Engineer: The target is a FAS1 domain-containing protein from Chlamydiia, and the binder is a 68-residue minibinder.

Target sequence: MPYTLILLFIISFISRLNATETTEPQISTNALPSASPHFDSLPKEHPELSTFVLLVNKAELKDLFNGTGPFTVFAPTDEAFKKLGQKKLDELMKPEKRDELSEILLYHVIPGKYLSKSLKSKEASTINGKPITITIEDNAVMINKAKILKTDIVGPNGVIHEIDTVLIP

Starting design: MSEEEIRELVREFMREREQAKSALDIFRLFMRLMEENNLSEEERERFFERYEEALKEKRRRKRRRRRQ

Predicted starting complex, target first:
Amino acid sequence: MPYTLILLFIISFISRLNATETTEPQISTNALPSASPHFDSLPKEHPELSTFVLLVNKAELKDLFNGTGPFTVFAPTDEAFKKLGQKKLDELMKPEKRDELSEILLYHVIPGKYLSKSLKSKEASTINGKPITITIEDNAVMINKAKILKTDIVGPNGVIHEIDTVLIP
Amino acid sequence: MSEEEIRELVREFMREREQAKSALDIFRLFMRLMEENNLSEEERERFFERYEEALKEKRRRKRRRRRQ
């Protein structure tokens, strides 16, 4: 078997894999240790946050997750977005509503890293600029009228807590 | 950065924040401030703590004025 045929086969195979696999995700070419490895994994590891992740992308707010924090994010679940309603959700996805979407999403974010054990009943300032009220009850932690469902999803840029209702400023 | 330098940065941020027209403007101001000052993670946490204090004091003064 000639060596040249084997070598050409290997090079051709590698080229096909590269052309197929790297075309779509090739935004930043190098060295990506990336800007948002935790954010990119959220839909896989926490599929209940898929709508939240989509909306963050629509609003171009991925920098919440790129390690510039720390921030604490109260992320509504997909069930929380169902309560908001499909009509409202579809409106928020329109390009002309991007500013309104950003106002809403940034109302879910407070500066600083607050693990569940550090949450206390108080008023907290959001990135939006308007306050939220954190209330510790006997068997629940409330953010305004939303109930925390899951806590302490820790990443490089802070903490995510899941909530059962979308917070509206 | 010393505590006094952090407090001065917070005061400057609060002045610029008064001019912000949207939540996105406030978010971009945070991001620019963190980048331009090369704050460490600890310095960012100290900044956020002082910022929250400043916001609470501003809200407390505003509530008093409305009641008078």

How does it sit?

Analyst: All structures and outcomes here are computed, and no affinity is measured. The binder's second helix lays F27 and F30 on a hydrophobic patch that includes target L64, F71, L106, P111 and I127, while the backbone of binder A23 hydrogen-bonds to target E103. From the third helix, R44 bonds to the target's T68–G69 backbone, F48 rests on P70 and P111, E52 bonds to S125, and R59 and R63 form salt bridges with E123.

Engineer: What does L24R/E45Q do?

Analyst: The model makes it more likely to bind, so it becomes the baseline. Binder L24 only grazes the target, whereas arginine hydrogen-bonds to the backbone of target A59 and E60 and to S102, despite the like charge of R98 nearby. Binder position 45, previously without steady contact, now bonds to the target's K113 backbone. Either mutation could be responsible.

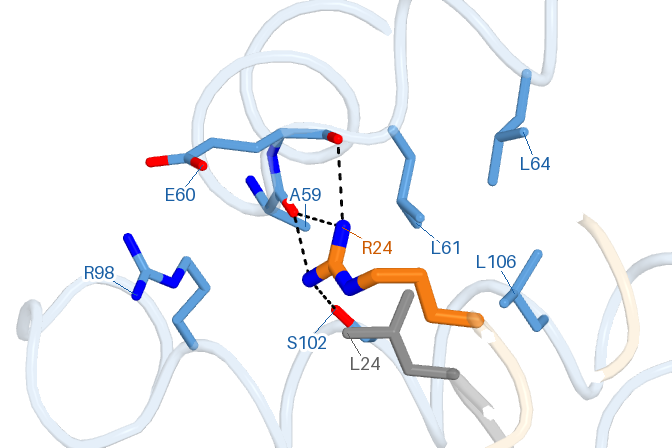
L24R near target A59, E60, R98 and S102, with the old side chain gray, the new one orange and target residues blue. Throughout, dashed lines are the polar contacts of just the one model drawn; some don't hold up in repeat predictions, and the text doesn't count them.

Engineer: And K56R, in the third helix?

Analyst: Predicted binding is about the same, and the baseline stays. The lysine brushes target E123, while arginine ends up near the positive K122 with no new bond.

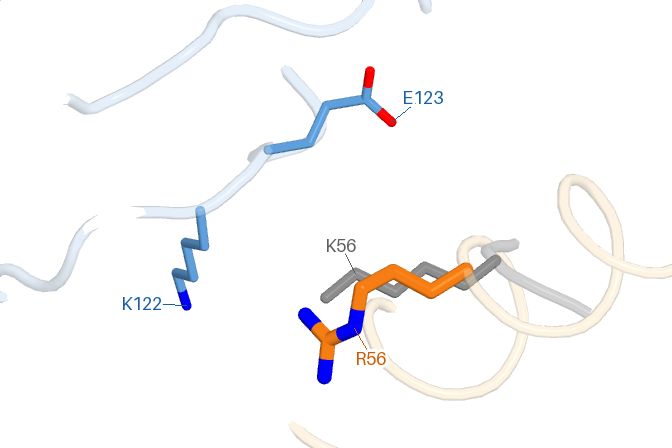
K56R beside target K122 and E123.

Engineer: How about R44L/L55F?

Analyst: That mutant is far less likely to bind, by the model. Leucine loses R44's hold on target T68 and G69, and neighboring binder Q45 loses its contacts too. F55 gains contact with target S125 and G129. The lost loop contacts are the likelier cause, though this pair cannot establish that.

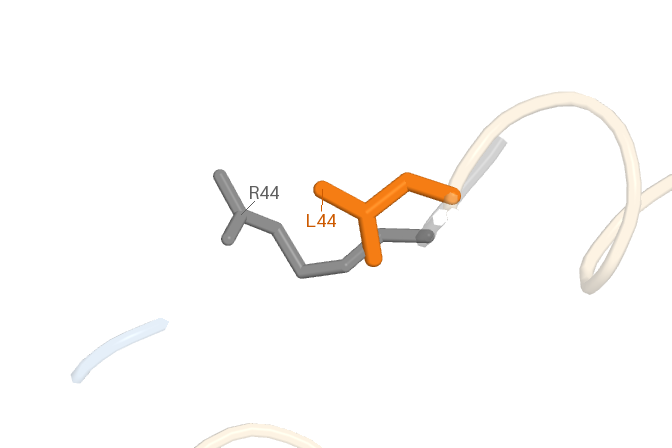
R44L, with the old binder laid onto the new pose and no target residue close enough to draw.

Engineer: What happens with A23V/R44K?

Analyst: The predicted chance of binding falls. Valine touches target S102 and E103 but loses alanine's backbone hydrogen bond to E103. Lysine keeps the charge at binder position 44, yet trades the bond to target G69 for contact with P70. Either loss might matter.

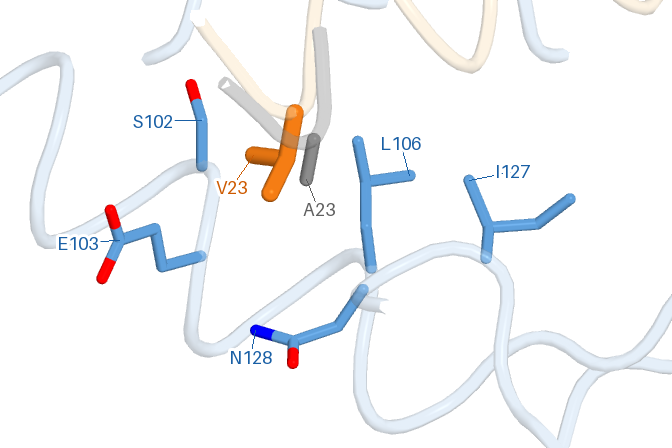
A23V among target S102, E103, L106 and N128.

Engineer: And E52Q alone?

Analyst: It is more likely to bind in the model and is carried forward. Glutamine keeps the bond to the target's S125 backbone, though a further bond to that serine goes, and binder Y51 and L55 settle against target P111 and S125. Removing a negative charge near target E123 may help.

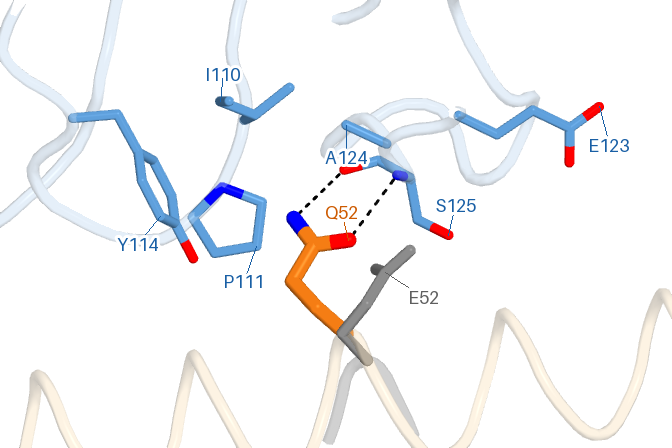
E52Q near target P111, E123 and S125.

Engineer: What about A23M/F27Y, both in the second helix?

Analyst: Binding becomes much less likely in the prediction. Methionine loses the backbone bond to target E103. Tyrosine lies against target L61 and L64, giving up phenylalanine's contacts with F71, L106 and I127. Bulk at 23 may displace the helix, but the mutations aren't separated here.

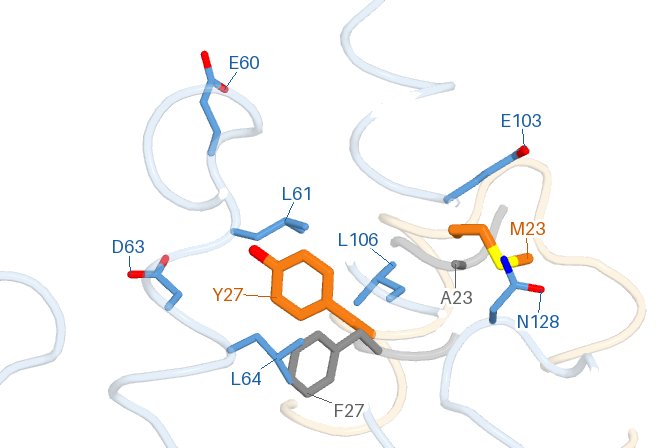
A23M and F27Y with target L61, L64, E103 and L106.

Engineer: What comes of R44K/Q45D?

Analyst: The model sees little difference, so the baseline holds. The binder loses its bonds to the target's G69 and K113 backbone, with K44 moving onto P70. Binder M31, M34 and E35 pick up contacts along target T68–P70, which may compensate.

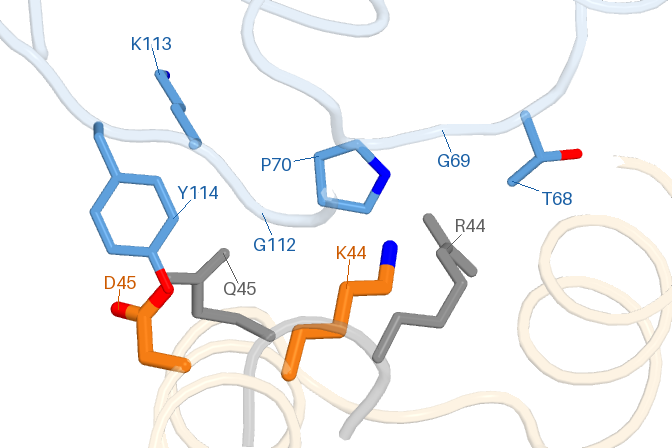
R44K and Q45D near target G69, P70 and K113.

Engineer: And L55F by itself?

Analyst: It is about as likely to bind, by the model, and isn't kept. The ring extends leucine's contact with target S125 to A124 and P131, and binder Y51 gains a bond to S125 as R59 loses one. This points toward R44L as the trouble in the earlier pair.

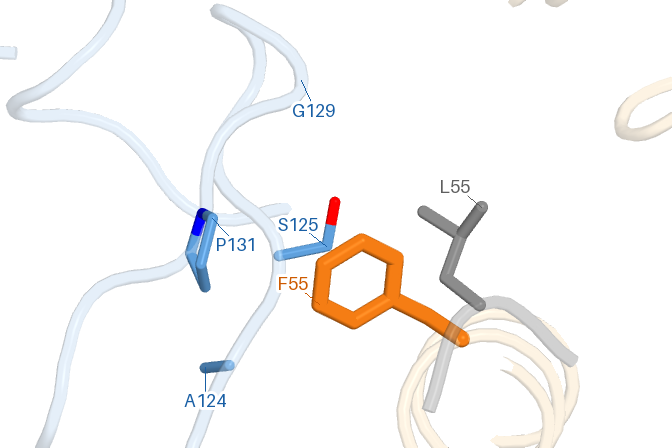
L55F against target A124, S125 and P131.

Engineer: What does R44V give?

Analyst: A design far less likely to bind, according to the model. Valine touches target P70 but loses T68 and the bond to G69, and binder F48 slips off P70. With lysine tolerated in one mutant, this position seems to suit a long, positively charged side chain.

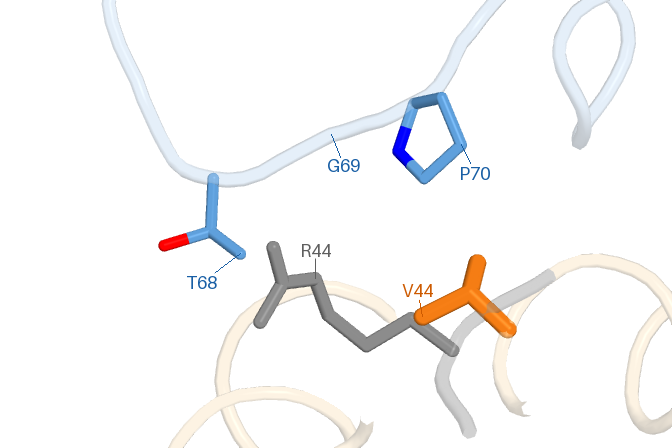
R44V by target T68, G69 and P70.

Engineer: How does M31Q/L33T fare?

Analyst: Its predicted likelihood of binding rises, making it the baseline. Methionine simply rests on target G67 and T68, while glutamine's amide also bonds to the backbone of L64 and T68. Binder E35 gains a bond to T68 too. Binder position 33 has no steady contact either way, so Q31 is the plausible contributor, though it isn't isolated.

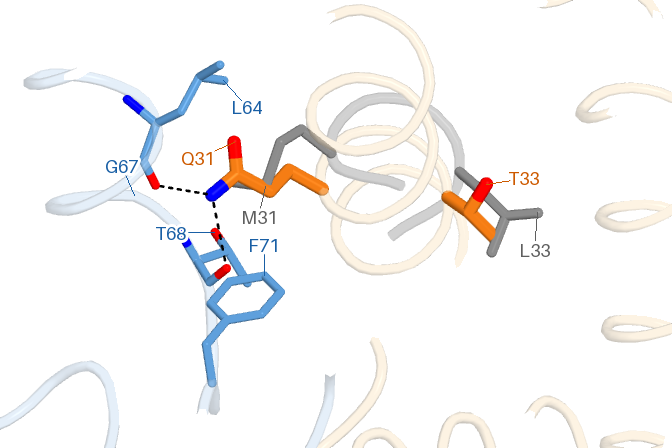
M31Q and L33T, with target L64, G67, T68 and F71.

Engineer: And E35V/L55F?

Analyst: The prediction hardly moves, and neither is kept. Valine still touches target T68 but cannot hydrogen-bond to it. F55 spreads over target S125, G129 and P131, and binder Y51 again replaces R59 in bonding to S125.

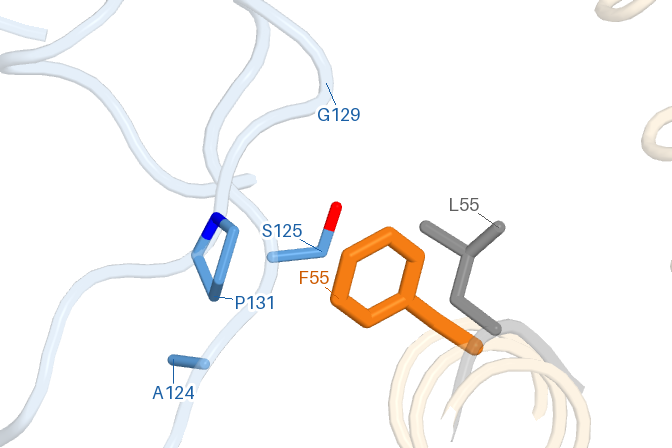
L55F with target S125, G129 and P131.

Engineer: What about A20V, in the loop before the second helix?

Analyst: It is no more or less likely to bind in the model. Neither side chain holds a steady contact with the target, and the baseline stays.

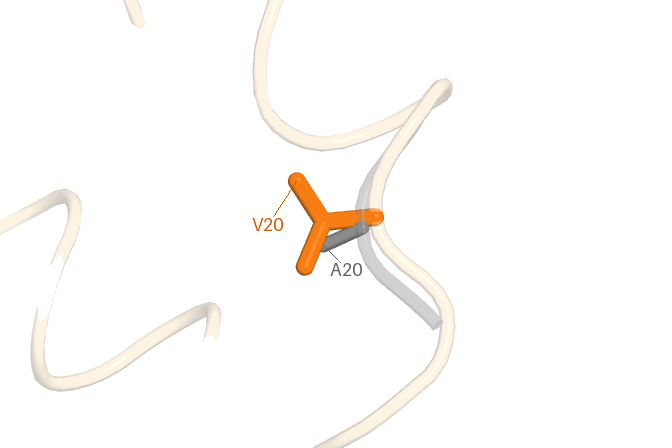
A20V, with no target residue close enough to draw.

Engineer: And R17K/R24M?

Analyst: Predicted binding stays level, so the baseline remains. Binder R17, in the first helix, only skims target G129, and lysine makes no steady contact. Methionine at 24 keeps contact with target L61 but drops arginine's hydrogen bonds. Those may be dispensable, or their loss may be offset by removing the charge near target R98.

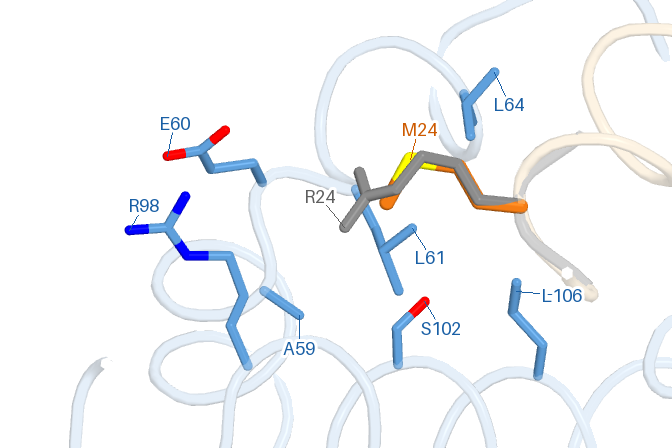
R24M near target A59, E60, L61, R98 and S102.

Engineer: What happens with A23G/F27Y?

Analyst: The model rates it about even, and it isn't adopted. Glycine keeps the backbone bond to target E103 while losing L106 and N128. Tyrosine bonds to the target's D63 backbone and retains L64 and F71, but leaves F65, L106 and I127. Tyrosine can evidently be tolerated, which casts suspicion on the earlier A23M.

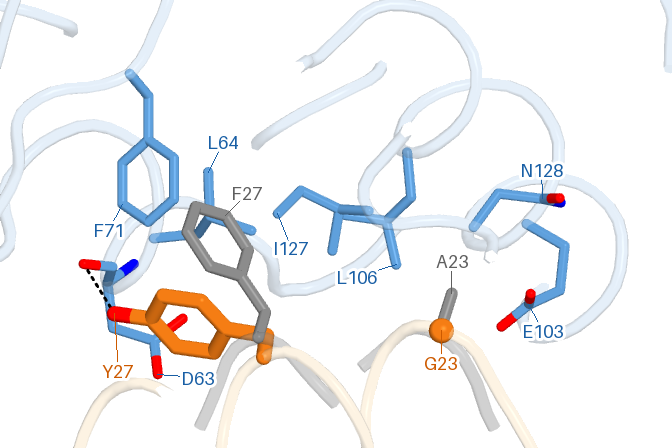
A23G and F27Y with target D63, L64, F71 and E103.

Engineer: How about A23E/R24N?

Analyst: It is much less likely to bind, by the model. Glutamate forms a salt bridge with target K130 and bonds to N128, but sits near the negative E103 and loses the backbone bond to it. Asparagine keeps only target L61. Since methionine is tolerated at 24 with that same contact, A23E is the stronger suspect.

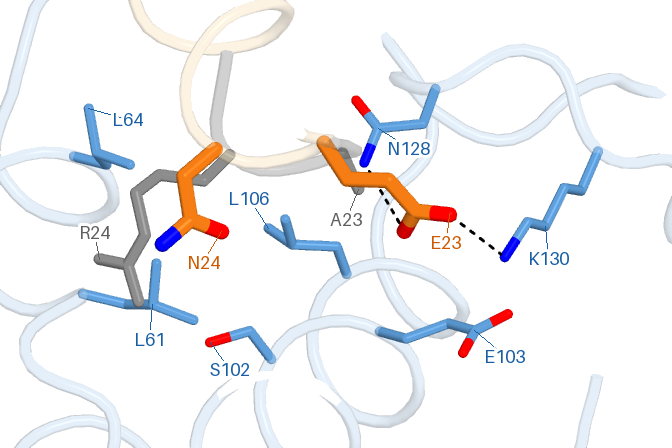
A23E and R24N with target L61, E103, N128 and K130.

Engineer: And A23G alone?

Analyst: The computed outlook is essentially unchanged, and alanine stays. Contact with target L106 and N128 goes, but the backbone bond to E103 survives. Every larger replacement loses that bond, suggesting that a small residue lets the helix approach closely.

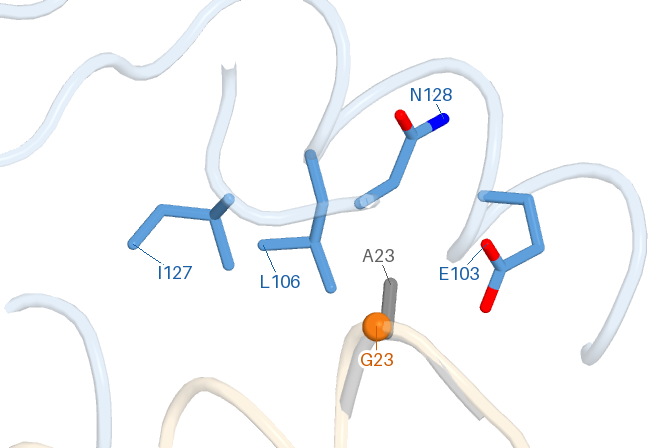
A23G beside target E103, L106 and N128.

Engineer: What does F27Y/L55M do?

Analyst: This mutant is more likely to bind in the model and becomes the baseline. With alanine at 23, tyrosine keeps phenylalanine's contacts with target L64, F65, F71, L106 and I127, and adds hydrogen bonds to N157 and the L64 backbone. Methionine rests on target S125 as leucine does. The new bonds are an attractive explanation, but L55M may contribute.

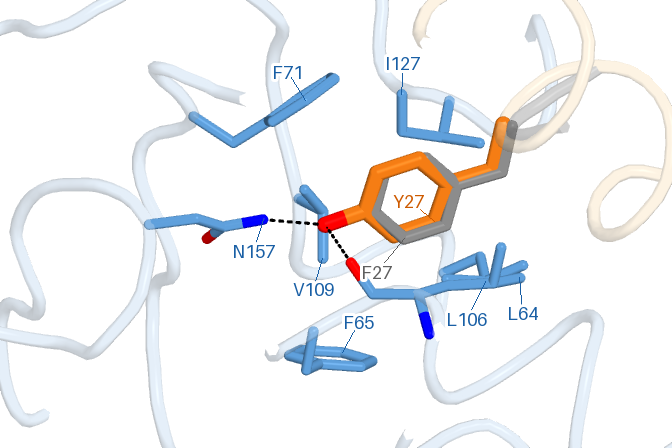
F27Y among target L64, F65, F71, L106, I127 and N157.

Engineer: Which design is best overall?

Analyst: That last one, carrying L24R/F27Y/M31Q/L33T/E45Q/E52Q/L55M. It is predicted to be far more likely to bind than the start, with a confidently modelled interface.

Final design: MSEEEIRELVREFMREREQAKSARDIYRLFQRTMEENNLSEEERQRFFERYQEAMKEKRRRKRRRRRQ

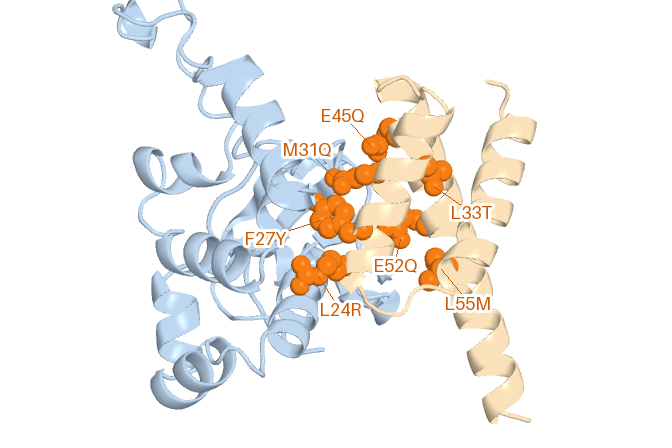
The final complex, with the target pale blue, the binder pale orange and side chains that differ from the start as orange spheres.

Engineer: So what does this target want from a binder?

Analyst: The predictions favor an aromatic core, with binder Y27, F30 and F48 covering the patch around target F71, P111 and I127. Around it they favor polar side chains that reach exposed target backbone: Q31 at L64 and T68, R44 at G69, Q45 at K113 and a neutral Q52 at S125. Binder R59 and R63 pair with target E123, though neither is varied.

Binder position 23 is best kept small, preserving its backbone bond to target E103, while 24 and 55 allow some variety. The predictions argue against bulk or negative charge at 23 and aliphatic replacements for R44. Extra contact alone, as with F55, brings no predicted gain.